The target was 4a-hydroxytetrahydrobiopterin dehydratase from Actinomycetes, or possibly one domain of it.

Target sequence: MADELTPLTDPEIDERLKDLPGWSRAGDEITRTFSIRYHGGVALIVHVADIERLIGHHADIDLRRGSVRFGITTHDVGHKLTEADFDLARRIDGVAAAHGAV

Starting minibinder sequence: SSALLAALAEYRDDPSDPRIPIVHDGHGAGDSEEIARLVAELEAKLGEEEYERIMRRAPQALARANGAVTIDDLLEIARDVLARV

Here is the predicted structure of the unmutated complex.
């Protein structure tokens, strides 16, 4: 529990990002934008939202014509990156692949 | 219905592609498989261009009025449109 919600150091963040091609760090947030047609983006977002509800951790989501952006940070620890953020990123990647998002 | 009211409000929508912030309300969207079927049925009945026009403009109008769109809002709009086609 403490390890999952404990803010990560910069080297720890860099290490986790090595395994998440497509995700990048912007300050205390990791983010990825997927290319997907609008109707697929709606379905992707709803699927991700079900997973987020089940695990209790949520991304900021932006829907646009042709893309969906996810941004992840842990608000409870002062908007810092934690293991929970990277767990959600890995889950989002799996859902996105299932929906044909790139 | 709320989707109809939102469609009327979007008549003066922004032709650019502004982001639509999506938020949770804690109640969840329900069965992801059911939602995928709903979206596919709408696209099949409307075609991709008409689906995009209707299903983008209503959420844009809600985002303008409320600052964000919930998952339930997206589903309500989709169901209302499907009931009319």
């Amino acid at each position: 529990m403490a390890d999952e919600l404990t803010p990560l150091t910069d080297p720890e963040i860099d290490e986790r990002l090595k395994d998440l091609p497509g995700w990048s760090r912007a300050g205390d947030e990791i983010t990825r934008t997927f290319s997907i047609r609008y109707h697929g983006g709606v379905a992707l977002i709803v699927h991700v939202a079900d997973i987020e509800r089940l695990i209790g951790h949520h991304a900021d989501i932006d829907l646009r014509r042709g893309s969906v952006r996810f941004g992840i940070t842990t608000h409870d620890v002062g908007h810092k990156l934690t293991e929970a953020d990277f767990d959600l990123a890995r889950r989002i990647d799996g859902v996105a692949a299932a929906h044909g998002a790139v | 219905s709320s989707a109809l009211l939102a469609a009327l409000a979007e008549y003066r929508d922004d032709p650019s592609d502004p982001r639509i912030p999506i938020v949770h309300d804690g109640h969840g969207a329900g069965d992801s498989e059911e939602i995928a079927r709903l979206v596919a049925e709408l696209e099949a009945k409307l075609g991709e261009e008409e689906y995009e026009r209707i299903m983008r403009r209503a959420p844009q109008a809600l985002a303008r009025a409320n600052g964000a769109v919930t998952i339930d809002d997206l589903l309500e709009i989709a169901r209302d449109v499907l009931a009319r086609v």

All structures and binding effects described here came from computation rather than experiment.

## Round 1: Pro21

The form of the binder with proline 21 changed to valine was predicted to grip the target less tightly than the starting design. Position 21 lay in the binder's first strand, where valine is generally more at home than proline. However, neither version could be placed reliably on the target, so no contact explained the loss. The edit was dropped.

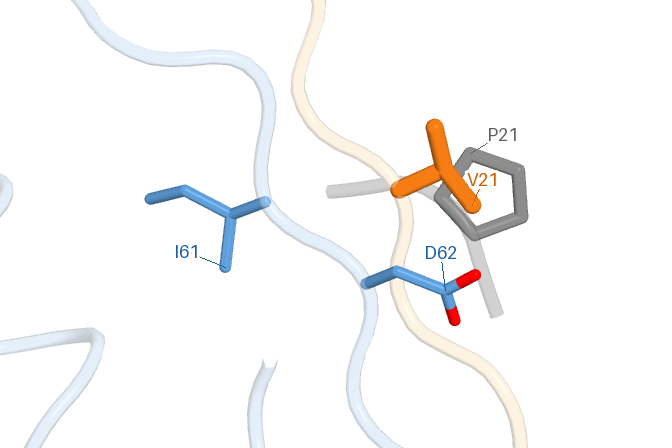
Proline 21 to valine near target Ile61 and Asp62, with the old side chain in gray, the new one in orange and target residues in blue. Each close-up shows one of several predicted models, with close polar atoms joined by dashes; some don't hold up in repeat predictions, and the text doesn't count them.

## Round 2: Gly26

Once glycine 26 was changed to aspartate, the binder became neither tighter nor weaker in the predictions. The edit put a negative charge in a loop, but Asp26 found no consistent partner on the target, which may be why it made little difference. The starting sequence remained the best design so far.

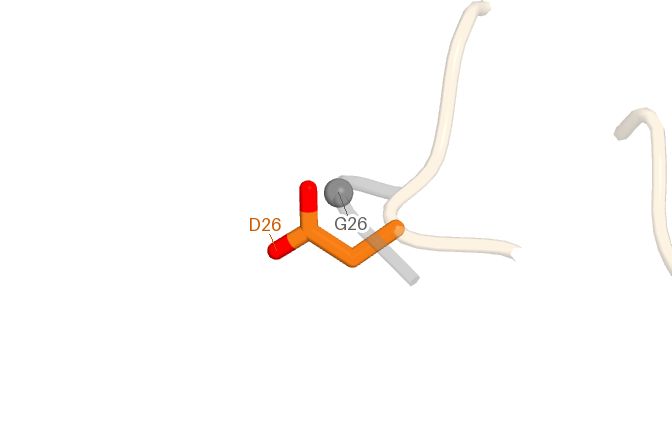
Glycine 26 to aspartate, with no target residue near enough to show.

## Round 3: Arg19

The arginine 19 to phenylalanine variant showed reduced predicted binding. An aromatic ring replaced a flexible, positively charged side chain in the loop just before the first strand. The binder's position was uncertain with either residue, leaving the cause unknown, and Arg19 stayed.

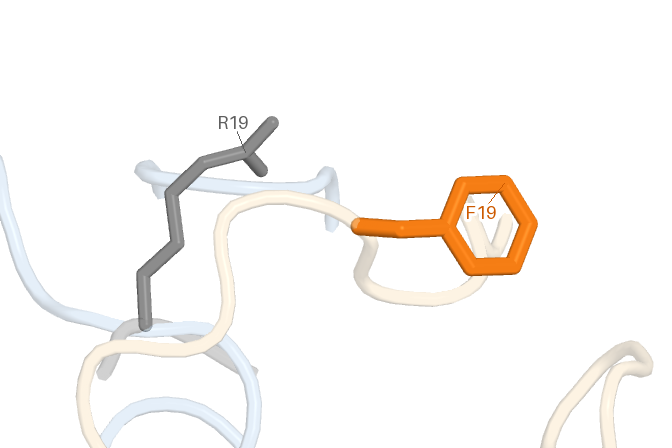
Arginine 19 to phenylalanine, with the old binder overlaid on the new pose and no target residue within drawing range.

## Round 4: Met55

Owing to the edit of methionine 55 to glutamine, the modelled complex weakened. Glutamine is about as long as methionine, so this mainly made a site on the binder's third helix more polar. There was no dependable interface before or after to interpret, and the edit was discarded.

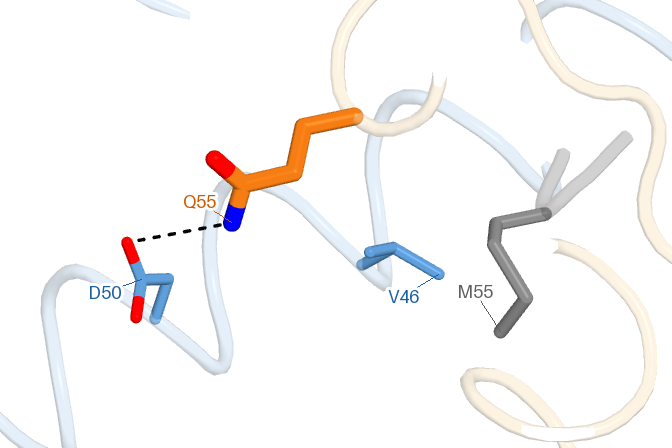
Methionine 55 to glutamine near target Val46 and Asp50, with the old binder overlaid on the new pose.

## Round 5: Ile20

Following the edit of isoleucine 20 to methionine, the binder was expected to bind more weakly. Both residues are hydrophobic, but methionine lacks the branching near the backbone that suits isoleucine to a strand such as this one. Whether that mattered was unclear, since neither design docked convincingly. Ile20 was retained.

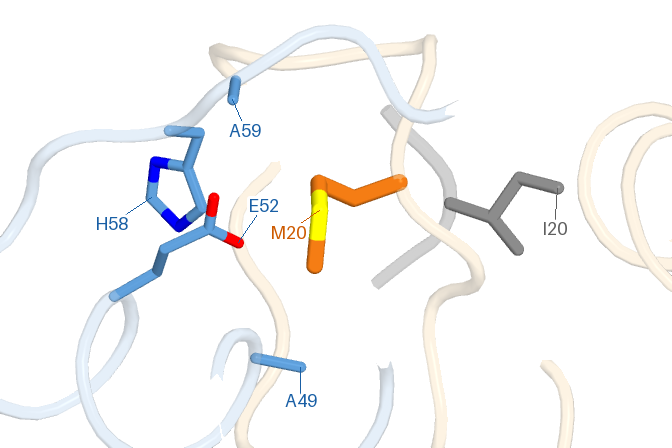
Isoleucine 20 to methionine with target Ala49, Glu52, His58 and Ala59, the old binder superimposed on the new pose.

## Round 6: Glu43 and Ile71

The form carrying glutamate 43 to glutamine and isoleucine 71 to serine had a looser predicted grip on the target. The first edit removed a charge from the binder's second helix, and the second removed hydrophobic bulk from its fourth. The pose stayed unresolved, and the loss could not be assigned to either. Both were dropped.

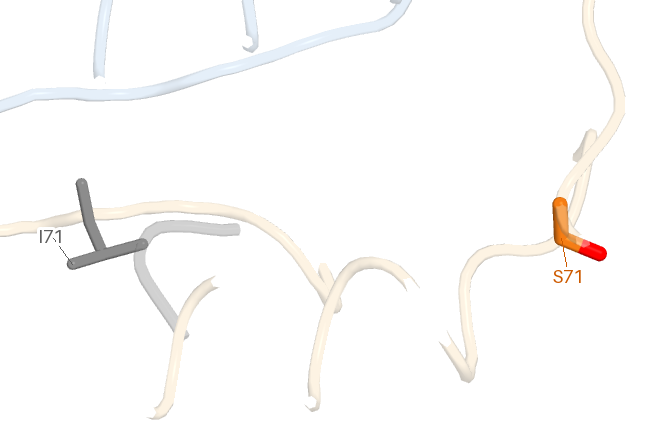
Isoleucine 71 to serine, with the old binder overlaid on the new pose and no target residue close enough to appear.

## Round 7: Met55

Once methionine 55 was changed to aspartate, the binder became weaker in the predictions. Aspartate is short, charged and poor at supporting a helix. Together with round 4, this hinted that the position preferred a nonpolar residue, although there were no trustworthy contacts to confirm it. Methionine stayed.

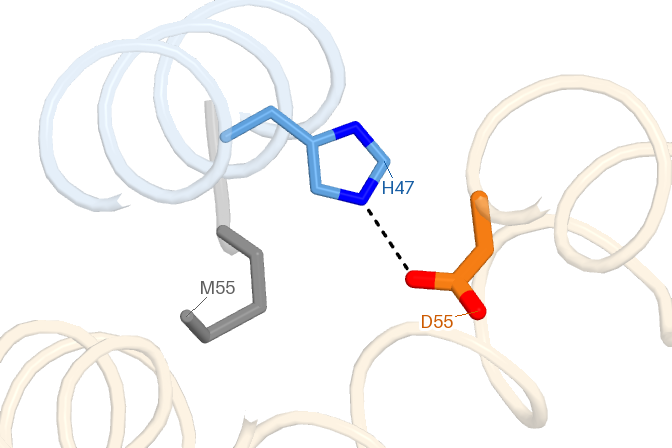
Methionine 55 to aspartate near target His47, with the old binder superimposed on the new pose.

## Round 8: Ile20 and Glu43

The variant combining isoleucine 20 to tyrosine with glutamate 43 to leucine showed reduced computed binding. The first strand gained a bulky ring, and the second helix traded a charge for a hydrophobic group. The binder still had no settled place on the target, so the result went unexplained and neither edit was kept.

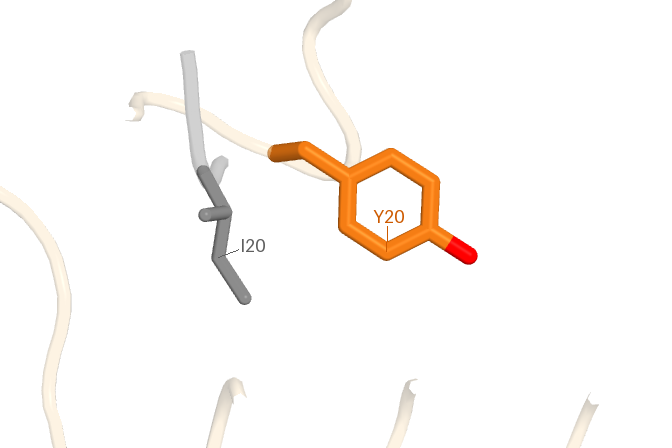
Isoleucine 20 to tyrosine, with the old binder overlaid on the new pose and no target residue nearby to draw.

## Round 9: Glu48 and Leu74

Owing to the paired edits of glutamate 48 to isoleucine and leucine 74 to glycine, the predicted complex weakened. The third helix lost a negative charge, while the fourth lost a whole side chain and gained flexibility. Either could have been responsible, and the uncertain docking offered no way to tell. Both were set aside.

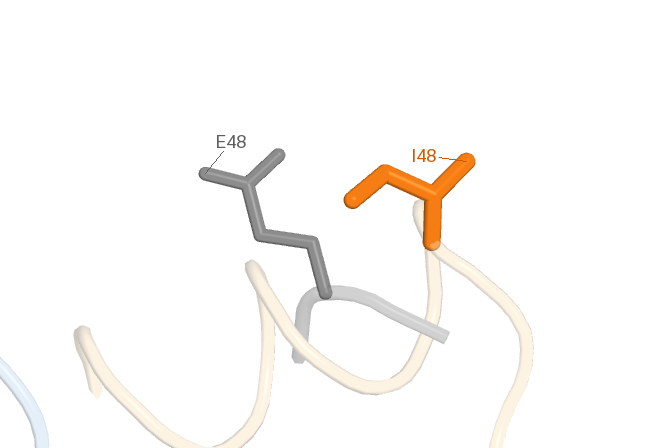
Glutamate 48 to isoleucine, with the old binder superimposed on the new pose and no target residue in range.

## Round 10: Arg19 and Pro21

Following the edits of arginine 19 to histidine and proline 21 to tyrosine, the binder was predicted to bind more weakly. These put rings into the first strand and the loop leading to it, without producing a reliable pose that could account for the result. The starting sequence was still the best design so far.

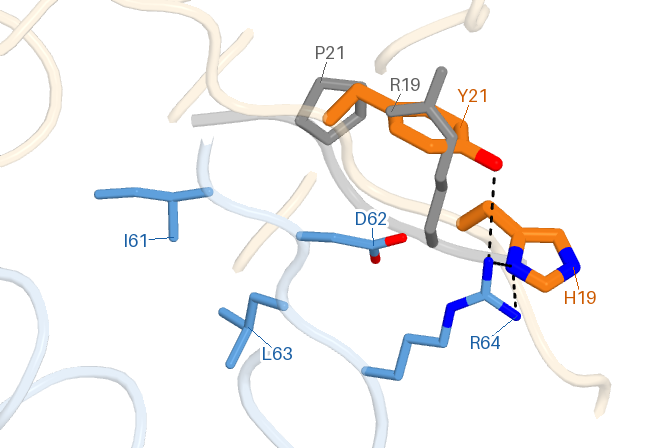
Arginine 19 to histidine and proline 21 to tyrosine beside target Ile61, Asp62, Leu63 and Arg64.

## Round 11: Pro59

The form with proline 59 changed to isoleucine was predicted to grip the target far more tightly. The binder now took up a well-defined position, with Ile59, in its third helix, resting against target Tyr38 and Leu63.

Those target residues, one from a helix and one from a strand, offered a hydrophobic patch well suited to isoleucine. Proline also lacks the backbone hydrogen needed for regular helical bonding, so removing it may have steadied the helix. Either effect, or both, could have contributed. This variant became the best design so far.

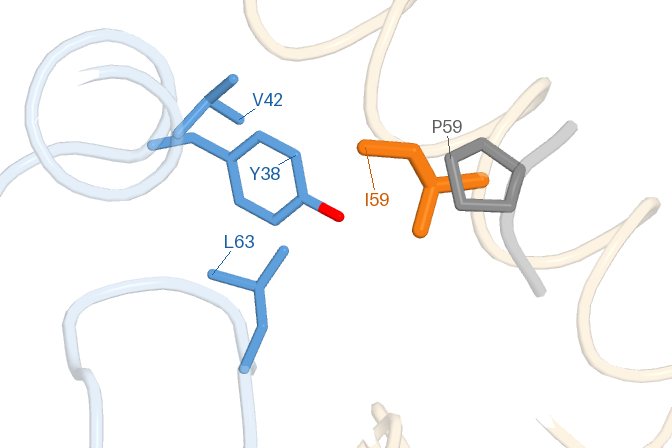
Proline 59 to isoleucine with target Tyr38, Val42 and Leu63.

## Round 12: Asp31

Once aspartate 31 was changed to serine, predicted binding was about the same as for the best design so far, which carried Ile59. Asp31, in the second helix, had made a backbone hydrogen bond to target Asp50 while holding its own negative charge close to that residue's.

Ser31 removed the repulsion but lost the bond, and only grazed target Val46 and Asp50. Meanwhile, binder His27 gained contact with target Ala49 and a hydrogen bond to Asp50. The gains and losses seemed to cancel, and the edit was not adopted.

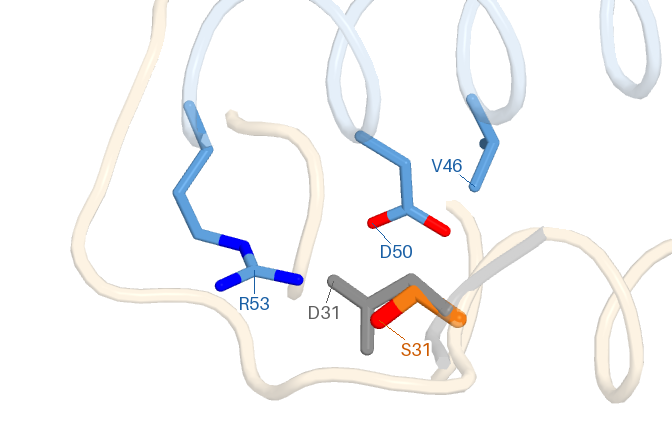
Aspartate 31 to serine near target Val46, Asp50 and Arg53.

## Round 13: Ser32

The serine 32 to asparagine variant showed greatly reduced predicted binding. Ser32, also in the second helix, had nestled against target His47 and hydrogen bonded to target Asp50 through both its backbone and its side chain.

Asn32 kept a side-chain bond to Asp50 but lost the backbone bond, and lay against target Val46 and Asp50 instead of His47. A turn along the helix, binder Ile35 lost touch with target Val42 and Ala43. The larger side chain probably nudged the helix out of its close fit, a cost that moving binder Asp31 away from Asp50 did not offset. Serine was retained.

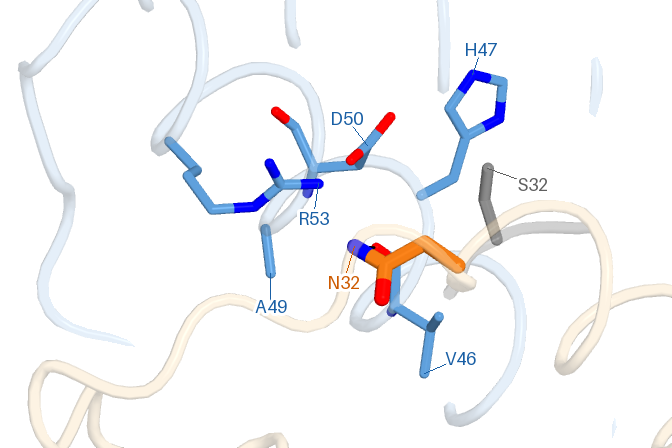
Serine 32 to asparagine among target Val46, His47, Ala49, Asp50 and Arg53.

## Round 14: Glu43 and Arg56

Owing to the edits of glutamate 43 to phenylalanine and arginine 56 to tyrosine, the modelled complex weakened. In the second helix, Phe43 leaned on target His39 as the glutamate had. In the third, Arg56 had touched target Tyr38 and Arg65, with its positive charge close to the latter's. Tyr56 kept both contacts without the repulsion, reached target Arg64 and hydrogen bonded to the backbone of Arg65.

Those local changes looked favorable, but binder Glu48 lost its hydrogen bond to target His39. That may have contributed, though the contacts did not fully explain the decline and neither edit was tested alone. Both were dropped.

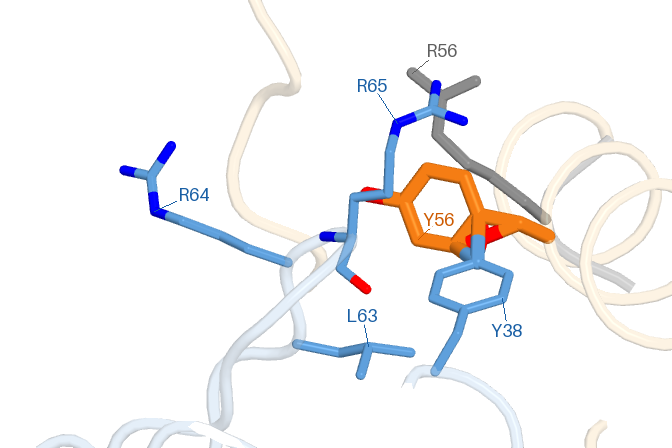
Arginine 56 to tyrosine with target Tyr38, Leu63, Arg64 and Arg65.

## Round 15: Leu74

Following the edit of leucine 74 to glycine, this time by itself, the binder was expected to bind far more weakly. Leu74, in the fourth helix, had sat against target Val46, and without it the binder could no longer be placed reliably. Glycine probably left a hydrophobic gap and may also have loosened the binder's own fold. Leucine stayed.

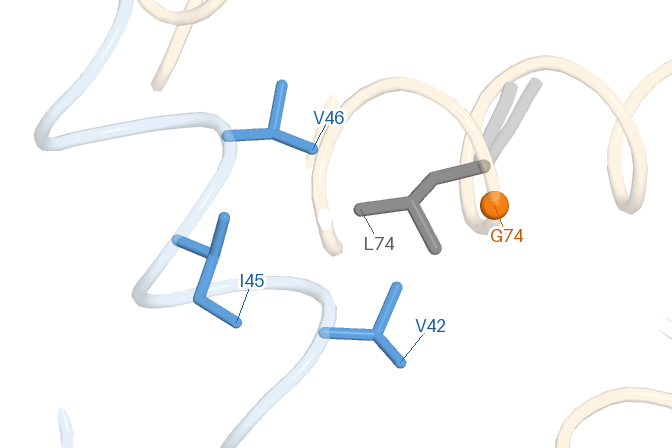
Leucine 74 to glycine near target Val42, Ile45 and Val46, with the variant overlaid on the earlier design's pose.

## Round 16: His24 and Val39

The form carrying histidine 24 to asparagine and valine 39 to asparagine was predicted to grip the target more tightly. Binder His24, in a loop, had lain against target Ala49, Glu52 and His58 and hydrogen bonded to that glutamate. Asn24 kept the bond and the contacts with Ala49 and His58, and added a hydrogen bond to the backbone of Ala49.

In the second helix, binder Val39 had simply touched target His39, whereas Asn39 hydrogen bonded to its backbone. A compact amide can reach exposed main-chain atoms, which plausibly helped at both sites, but the gain could be credited only to the pair. Both edits joined Ile59 in the new best design so far.

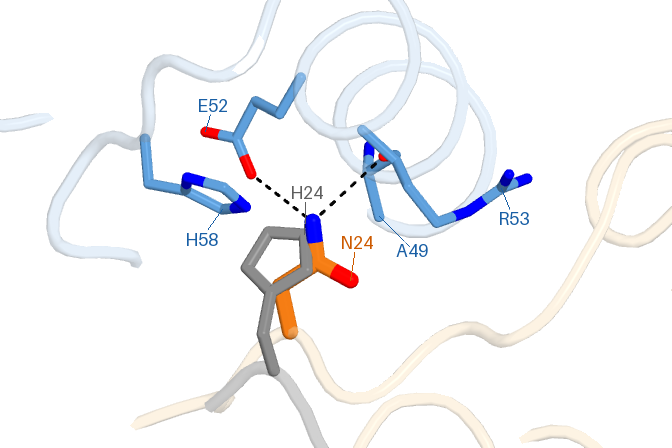
Histidine 24 to asparagine with target Ala49, Glu52, Arg53 and His58.

## Round 17: Met55

Once methionine 55 was changed to phenylalanine, the binder became weaker in the predictions. Met55 had fitted against target Tyr38, which Phe55 only brushed. Binder Leu74 gained contact with target Val42, but binder Gly28 lost its backbone hydrogen bond to target Arg53.

With glutamine and aspartate also faring worse, albeit before a pose had emerged, this suggested that the site needed a side chain both nonpolar and pliable. The edit was discarded.

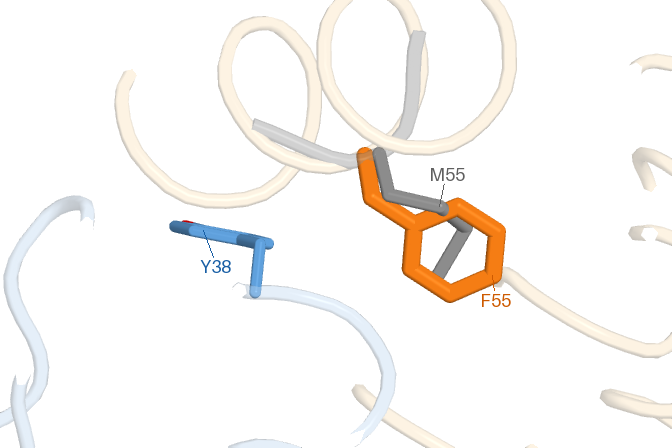
Methionine 55 to phenylalanine beside target Tyr38.

## Round 18: Tyr51

The tyrosine 51 to leucine variant showed essentially unchanged predicted binding. Tyr51, in the third helix, had spanned target Tyr38 and His39, while the smaller leucine reached only His39. Binder Glu52 gave up its contact and salt bridge with target Arg65 and touched target Arg37 instead, and binder Leu74 picked up target Val42. These shifts apparently balanced out, and the edit was not kept.

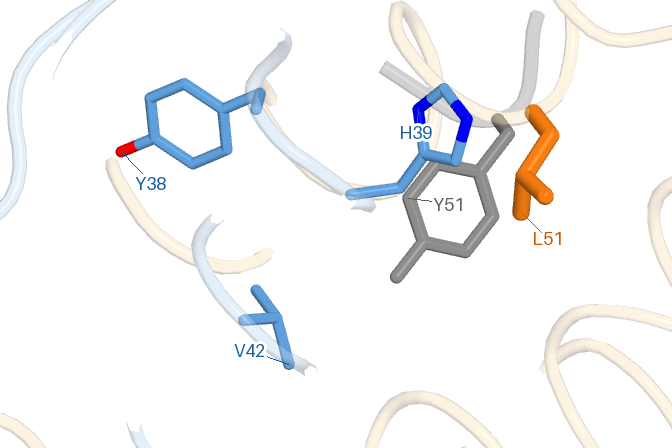
Tyrosine 51 to leucine near target Tyr38, His39 and Val42.

## The resulting design

The best design overall came from round 16 and carried histidine 24 to asparagine, valine 39 to asparagine and proline 59 to isoleucine. It had a confidently modelled interface and far better predicted binding than the start.

Final minibinder sequence: SSALLAALAEYRDDPSDPRIPIVNDGHGAGDSEEIARLNAELEAKLGEEEYERIMRRAIQALARANGAVTIDDLLEIARDVLARV

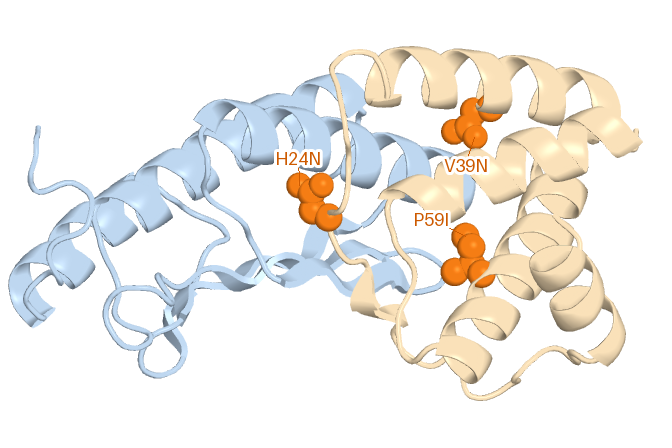
The whole final complex, with the target in pale blue, the binder in pale orange and side chains that differ from the start as orange spheres.

## What this target wants

The predictions favored hydrophobic cover for target Tyr38 and Leu63, with isoleucine at binder position 59 touching both and a flexible methionine at 55 against Tyr38. Binder Ile35, Ile71 and Leu74 supplied aliphatic side chains for the target helix around Val46. Binder Ile20 and Ile22 paired their backbones with the target strand at Leu63 and Ile61, respectively.

Around these patches, the models favored small polar residues: serine at binder position 32 for target Asp50, and asparagines at 24 and 39, tested only together, for the backbones of target Ala49 and His39. Binder Asp17, Glu48 and Glu52 formed salt bridges with target Arg64, Arg37 and Arg65, respectively, although their individual worth was not established.

The predictions argued against proline at binder position 59, glycine at 74, the bulkier asparagine at 32, and polar residues or phenylalanine at 55. Serine at 31 and leucine at 51 were tolerated without benefit. Relieving a charge repulsion or adding a contact was not enough to improve predicted binding when other parts of the interface gave way.